# Side-chain substitutions at an antibody interface with a CAP domain

A loop aspartate on the target, a CAP domain-containing protein from Streptomycetaceae, forms a salt bridge with an arginine of the starting antibody Fv. All structures and binding outcomes here come from computation, not measurement.

Target sequence: MAPKASAAPASGAVAEVLALVNQERAAVGCPALTLNAKLTAAAQSHSQDMAAHADMSHTGSDGSDPGQRITRAGYTWSTYGENVAYGYSSPAAVMEGWMNSPGHKRNILDCSFKEIGIGYAQPNHYWTQDFGAAR

Starting design: VH: QVQLVQSGAEVRKPGASVKVSCKASGDTFNKFTISWVRQAPGQGLEWMGGIDPGDGETNYAQAFQGRVTITANESTSTAYMELSSLRSEDTAIYYCARRALGKPGFAYWGAGTLVTVSS VL: DIQMTQSPSTLSASIGDRVTITCRASEGIYIFLAWYQQKPGKAPKLLIYKASNLDSGAPSRFSGSGSGTDFTLTISSLQPDDFATYYCQQLNIYPKTFGGGTKLEIK

In silico complex, binder last:
């Protein structure tokens, strides 16, 4: 009997990823991102979906893309981005992995984003960052 | 329905390179990882690597790291596998394959491309 | 890398037999195991995904079981069309390695 991973709060891992994201953004002059509950719900659900299917992908098991998932969570976006990863057992490790990938780094350092949602699920440490700017 | 159509048979000399194509049709190309699997004559299946065509991220098996390059062209719905520094033991059928929606496992396979490396 | 060990490597059986093929992973892969059938000159065909789910294109006489490290493919009543080579594959983590195969031959 294990609780559903959908209840991951702004706990140690999520808070640490946010802090590391904002550290990288500060170094390039971007405004800090704020954690958004709707983006976090979308990101958490996607991390759980990836873990349940062993499928690291921007495509959900239902065929959804990140924009569709974010919209379903109630976030009305003007722009969005998504980073996914698996297999990193700590926030520092996953952030290093993302910052060493040009496409993922581009999302983290996009100054046009204002808000972020962060998801994490087991098994295999599936991470999701959903970036957004409201309409 | 989903189809993966591969390029035709290739013959190369040792030390050359070969580039095999895999054209996808039937649904959205950029939503699914394309994997490459080879099978030498009389041997089993060997996973080589794959690409997520939506963001270009690749994963390669250790045995092929440094010799294989997998790319994708989203506008033509085509993935490519290039194998360099060919040896006679690279003679094999090369398949592309991918998952179906919501289903781990390769539900869709190309017919295979025979690559023959002979001196 | 996760090593996938299939046994037996070759199996002789008669039409109507119940056939069991095993696959063992070198470390836990939960249920992320697929089984494939391959006939000479053809691409592999997916039979089972997530260890026990029958693919829509596979006959109901095929079943899969197991989790963690030990997995089984069963054919309840062997038919002529079932003489082929069978492969398992783990899909838990990269690289997505295959087992060495089991050739099922007519006795």
């Amino acid at each position: 009997m294990a609780p559903k991973a959908s209840a991951a709060p702004a706990s140690g891992a999520v808070a640490e990823v946010l802090a590391l994201v904002n550290q990288e953004r500060a170094a390039v002059g971007c405004p800090a991102l704020t954690l958004n509950a709707k983006l976090t719900a979308a990101a958490q659900s996607h991390s759980q979906d990836m873990a349940a299917h062993a499928d690291m992908s921007h495509t959900g098991s239902d065929g959804s893309d990140p924009g569709q998932r974010i919209t379903r969570a109630g976030y009305t976006w003007s722009t969005y981005g998504e980073n996914v990863a698996y297999g990193y057992s700590s926030p520092a490790a996953v952030m290093e992995g993302w910052m060493n990938s040009p496409g993922h780094k581009r999302n983290i350092l996009d100054c046009s984003f204002k808000e972020i949602g962060i998801g994490y699920a087991q098994p295999n440490h599936y991470w999701t960052q959903d970036f957004g700017a409201a309409r | 329905q989903v189809q993966l159509v591969q390029s035709g048979a290739e013959v190369r000399k040792p030390g050359a390179s070969v580039k095999v194509s895999c054209k996808a049709s039937g649904d959205t190309f950029n939503k699914f990882t394309i994997s490459w699997v080879r099978q030498a004559p009389g041997q089993g299946l060997e996973w080589m690597g794959g690409i997520d065509p939506g963001d270009g991220e690749t994963n390669y098996a250790q045995a092929f790291q440094g010799r294989v390059t997998i790319t994708a062209n989203e506008s033509t719905s085509t993935a490519y596998m290039e194998l360099s520094s060919l040896r006679s033991e690279d003679t094999a059928i090369y398949y592309c394959a991918r998952r179906a929606l919501g289903k781990p496992g390769f539900a869709y396979w190309g017919a295979g491309t025979l690559v023959t490396v002979s001196s | 890398d996760i090593q996938m060990t299939q046994s037996p490597s070759t199996l002789s059986a008669s039409i109507g037999d119940r056939v069991t093929i095993t696959c063992r992973a070198s470390e836990g892969i939960y249920i992320f195991l697929a089984w494939y059938q391959q006939k000479p000159g053809k691409a592999p065909k997916l039979l089972i995904y997530k260890a026990s789910n029958l693919d829509s294109g596979a006959p109901s006489r095929f079943s899969g079981s197991g989790s963690g490290t030990d997995f089984t493919l069963t054919i309840s009543s062997l038919q002529p069309d079932d003489f082929a080579t069978y492969y398992c594959q783990q899909l838990n983590i990269y690289p997505k390695t295959f087992g060495g195969g089991t050739k099922l031959e007519i006795k």

HC and LC mark the antibody's heavy and light chains, each numbered sequentially. Every trial modifies the template, the best design so far, and is compared with it.

## The light-chain loops and target T59–G63

Trial 1, LC N92->S in CDR-L3, is predicted to impair binding. Serine keeps the hydrogen bond to target N124, but LC Y30 leaves target P123 and HC R99 loses its bond to the target H53 backbone. The shorter side chain may hold its partner only by unsettling other contacts.

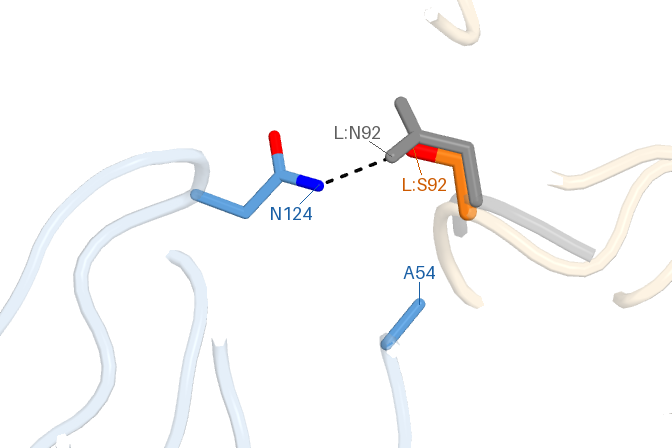
LC N92->S, with the old side chain in gray, the new one in orange, and target A54 and N124 in blue. In every panel, a dashed line is a polar contact in that particular model; the description keeps to bonds found in a majority of the models.

In trial 2, LC F32->L in CDR-L1 is predicted to impair binding severely. The phenylalanine lies against target A52, H53 and A54, where a helix gives way to a loop. The leucine variant cannot be placed reliably, suggesting that hydrophobicity alone does not replace the ring.

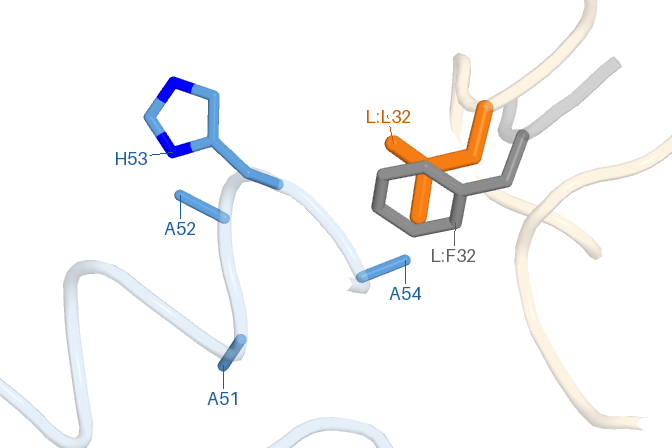
LC F32->L beside target A51, A52, H53 and A54.

Trial 3 combines HC K31->Y in CDR-H1 with HC L101->T in CDR-H3 and is predicted to impair binding greatly. In the template, the lysine residue rests on target T59 and hydrogen-bonds to T59 and G63, while the leucine covers target S61–G63. No dependable complex emerges, and the two effects cannot be separated.

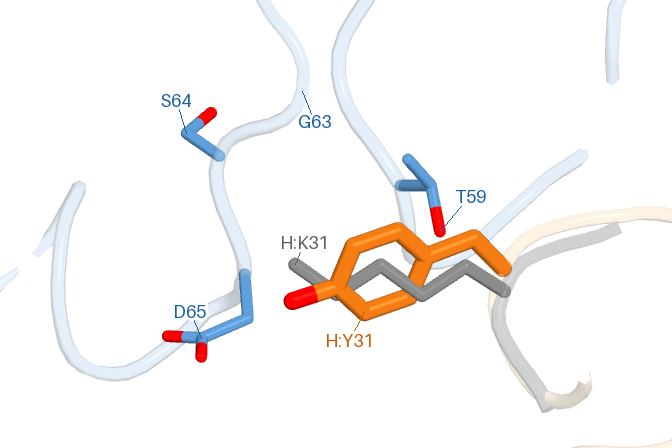
HC K31->Y laid onto the template's pose, with target T59, G63, S64 and D65.

LC F32->T, in trial 4, is predicted to impair binding. Threonine gives up the packing on target A52–A54 and only grazes target Y86 as the antibody shifts. HC K31 gains a salt bridge to target D65, but CDR-H2 loses hydrogen bonds to target H58 and S101. Both replacements suggest that the ring helps seat the antibody.

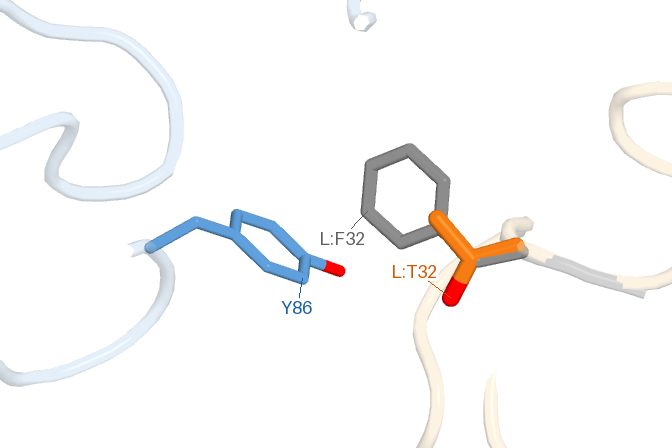
LC F32->T near target Y86, with the old binder laid onto the new pose.

Trial 5 introduces LC N92->L, which is predicted to impair binding sharply. Leucine's side chain cannot reproduce the hydrogen bond to target N124, and the variant's placement is uncertain. Serine keeps that bond and costs less, so polarity probably matters here.

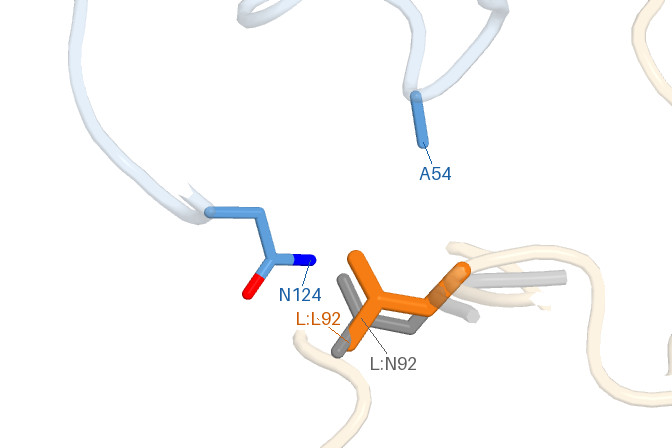
LC N92->L with target A54 and N124.

## Around target H104, Y86 and P123

In trial 6, HC E57->Y in CDR-H2 is predicted to leave binding about the same. Glutamate hydrogen-bonds to target S101 and touches H104, whereas tyrosine lies against target M56 and H104. New packing plausibly offsets the lost polar contact.

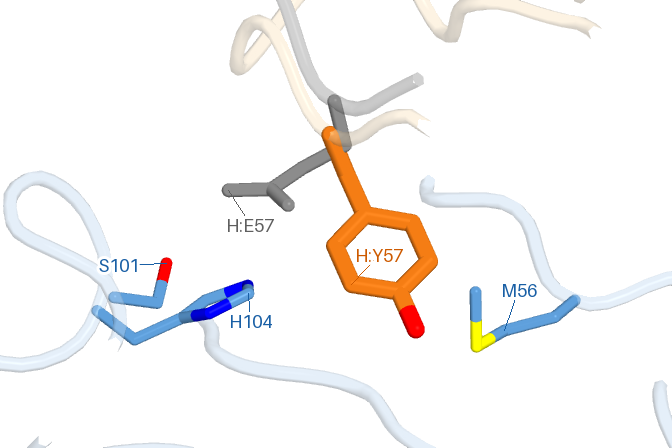
HC E57->Y among target M56, S101 and H104.

Trial 7 pairs LC I93->T with LC Y94->V in CDR-L3 and is predicted to impair binding severely. Both original residues press against target Y86, which also hydrogen-bonds to the LC Y94 backbone. Shrinking both may undermine this patch, although there is no trustworthy structure to show how.

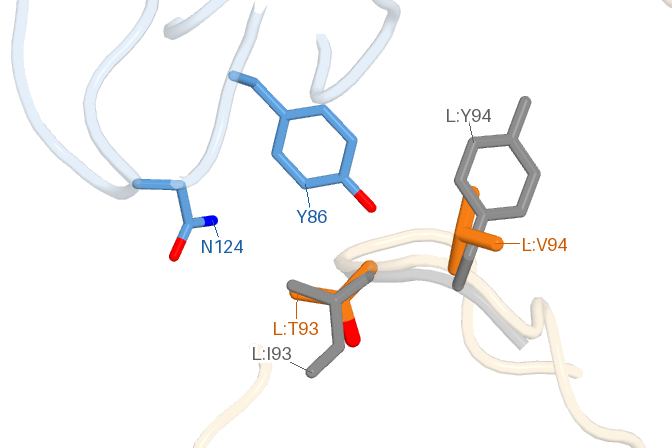
LC Y94->V and LC I93->T with target Y86 and N124.

With LC Y30->V in CDR-L1, trial 8 leaves predicted binding essentially unchanged. Valine retains little of the tyrosine's contact with target P123, while HC F32 settles against target T59. The tyrosine's packing therefore seems dispensable.

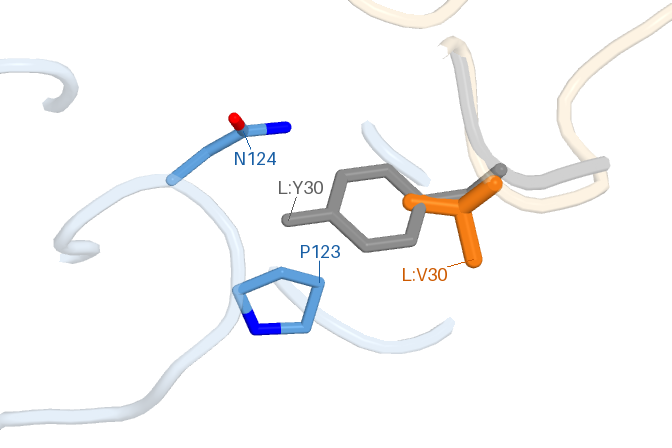
LC Y30->V near target P123 and N124.

## The target loops at T59–G63 and P123–N124

Trial 9, HC L101->H, is predicted to impair binding. The more polar histidine only skims target S61–G63, where leucine fits closely. HC G102 gains a backbone hydrogen bond to target S61 and HC F32 meets target T59, but HC E57 loses target S101 and H104. The losses apparently outweigh the gains.

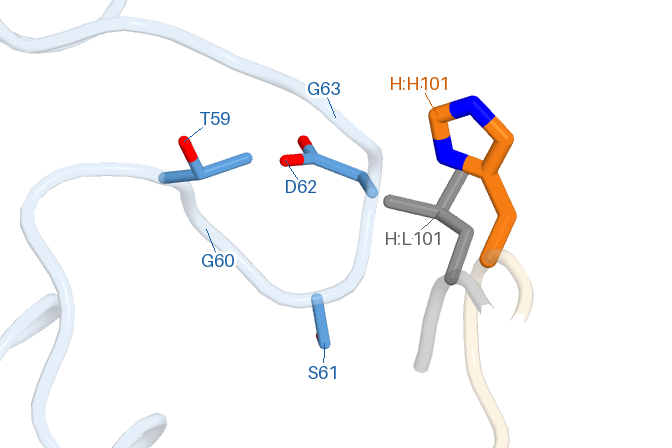
HC L101->H alongside target T59 through G63.

In trial 10, HC K31->T is predicted to impair binding greatly. The lysine residue's contacts with target T59 and the G63 backbone give way to an uncertain pose. Both variants lacking this lysine fare poorly, so its reach or charge may be important.

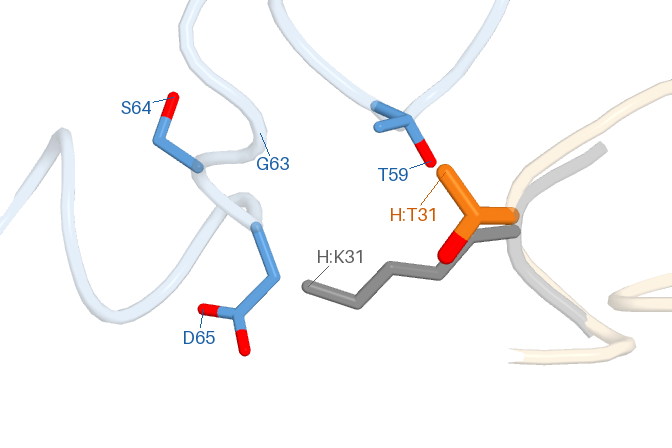
HC K31->T laid onto the template's pose, with target T59, G63, S64 and D65.

Trial 11 joins LC Y30->Q and LC Y94->L, with little predicted change in binding. Glutamine only brushes target P123 and N124, but leucine preserves both the packing and the backbone hydrogen bond to target Y86. LC position 94 thus appears not to require an aromatic ring.

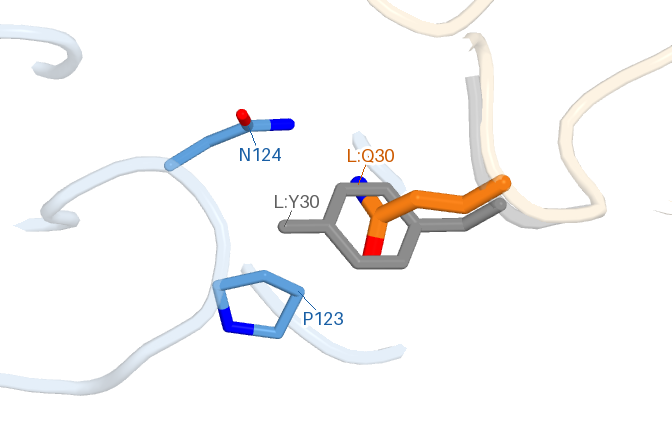
LC Y30->Q beside target P123 and N124.

HC G102->Y in CDR-H3, trial 12, is predicted to improve binding greatly. Glycine scarcely reaches target H53 and S61, whereas tyrosine packs against S61 and D62 and forms a backbone-to-backbone hydrogen bond with S61. That bond also appears in trial 9, so the added surface or a less flexible loop is the likelier explanation. Among other adjustments, LC K96 bonds to the target A54 backbone and HC E57 moves its hydrogen bond from target S101 to H104. This variant replaces the starting design as the template.

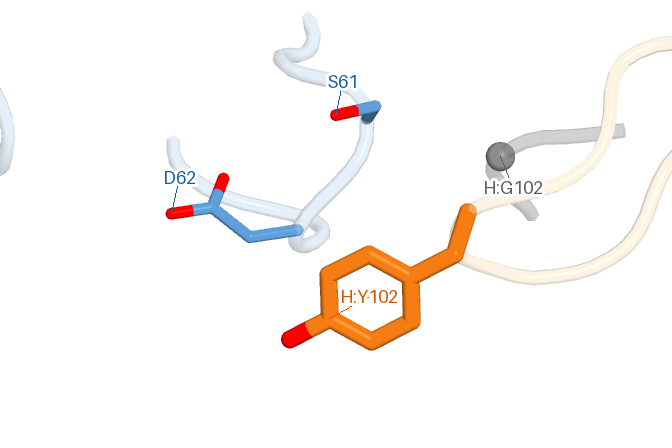
HC G102->Y with target S61 and D62.

## CDR-H2, CDR-L2 and CDR-L3

Trial 13 introduces HC G54->W in CDR-H2, which is predicted to improve binding. Glycine makes no consistent contact, while tryptophan lies against target H58 and P66, whose rings suit a broad aromatic face. This seems to outweigh the loss of hydrogen bonds from HC K31 to target G63 and from HC E57 to target H104. The substitution is carried forward.

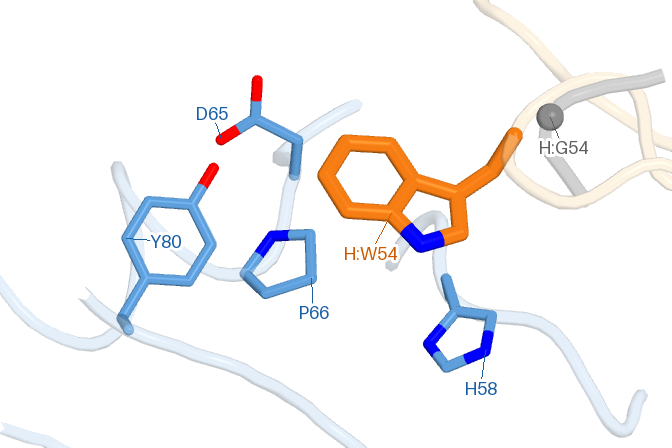
HC G54->W among target H58, D65, P66 and Y80.

In trial 14, LC K50->W in CDR-L2 and LC L91->F in CDR-L3 are together predicted to improve binding. Tryptophan keeps the lysine's hydrogen bond to the target A52 backbone and adds packing against target M1, A2, P3 and H53. Phenylalanine rests on target A54, which leucine hardly reaches. Either or both may account for the gain, and both enter the template.

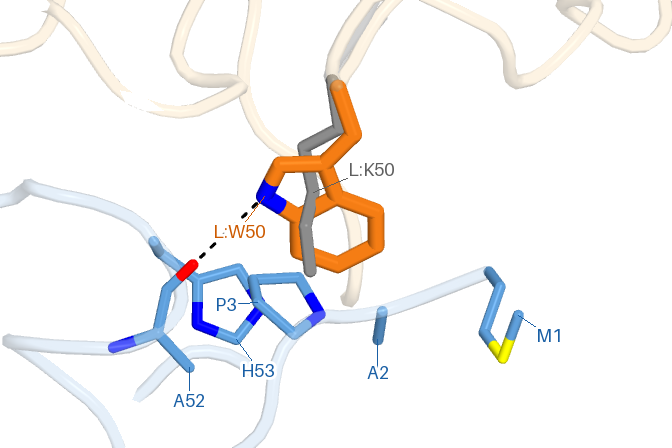
LC K50->W with target M1, A2, P3, A52 and H53.

Trial 15, LC I93->T alone, is predicted to leave binding about the same. Threonine maintains the contact with target Y86, although LC N92 loses its backbone bond to target N124. This points to the valine, or the combination, as the problem in trial 7, though the template has since changed. The substitution is not retained.

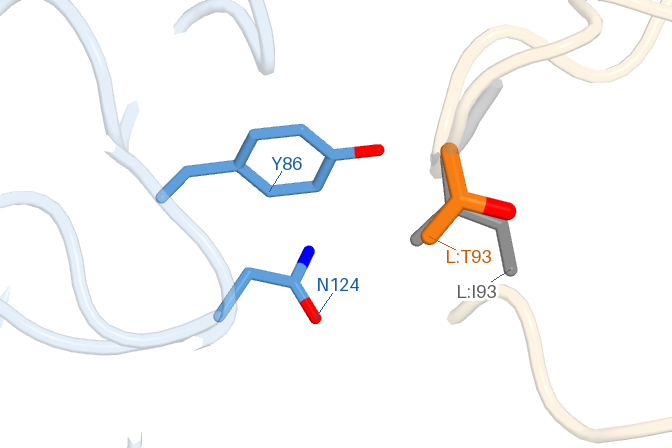
LC I93->T near target Y86 and N124.

Trial 16 combines HC N59->T in CDR-H2 with LC F91->M and is predicted to impair binding. Threonine loses a marginal contact with target M56, and methionine keeps little of the ring's packing on target A54. Looser packing at A54 is a plausible cause, but neither substitution is tested alone. The template stands.

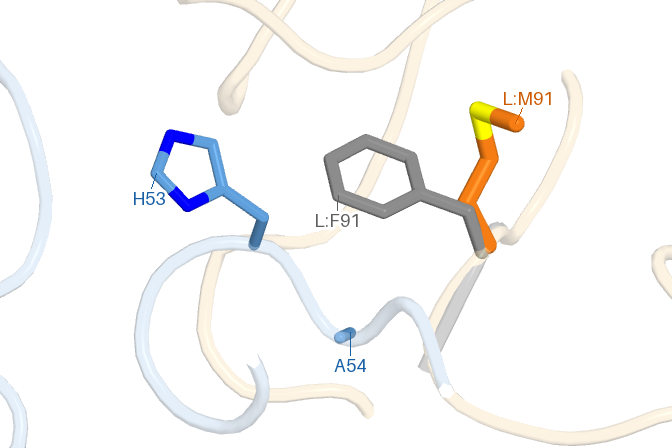
LC F91->M beside target H53 and A54.

## The whole interface

The best design is that of trial 14, carrying HC G54->W, HC G102->Y, LC K50->W and LC L91->F. It is predicted to bind far better than the starting design, and its interface is modelled with confidence.

Final design: VH: QVQLVQSGAEVRKPGASVKVSCKASGDTFNKFTISWVRQAPGQGLEWMGGIDPWDGETNYAQAFQGRVTITANESTSTAYMELSSLRSEDTAIYYCARRALYKPGFAYWGAGTLVTVSS VL: DIQMTQSPSTLSASIGDRVTITCRASEGIYIFLAWYQQKPGKAPKLLIYWASNLDSGAPSRFSGSGSGTDFTLTISSLQPDDFATYYCQQFNIYPKTFGGGTKLEIK

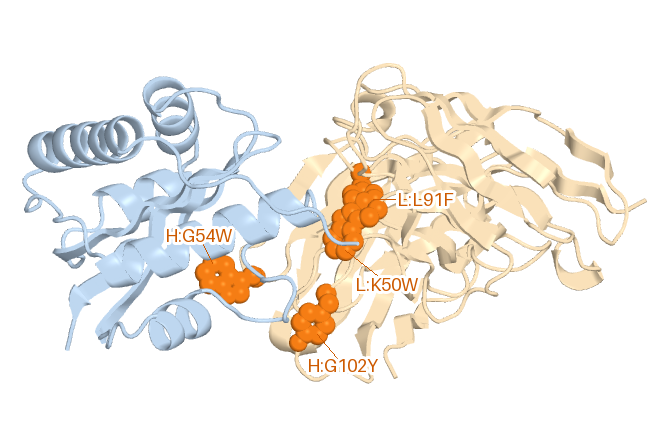
The final complex, with the target in pale blue, the binder in pale orange and the substituted side chains as orange spheres.

Against this target, the predictions favor aromatic side chains where the antibody leaves nearby surface uncovered. The clearest cases replace glycines: HC Y102 against target D62, and HC W54 against target H58 and P66. As a pair, LC W50 and LC F91 extend the coverage of the target's N-terminus, H53 and A54.

They also favor keeping an aromatic ring at LC 32, asparagine at LC 92 for target N124, lysine at HC 31 beside target T59, and leucine at HC 101 over target D62. The salt bridge from HC R99 to target D55 persists, although no trial tests it. HC 57 and LC 30 tolerate the substitutions tried, as do LC 93 and LC 94 when contact with target Y86 survives. The changes to avoid are shrinking LC F32, shortening LC N92 or making it nonpolar, replacing HC K31, putting a polar residue at HC 101, and trimming LC I93 and LC Y94 together.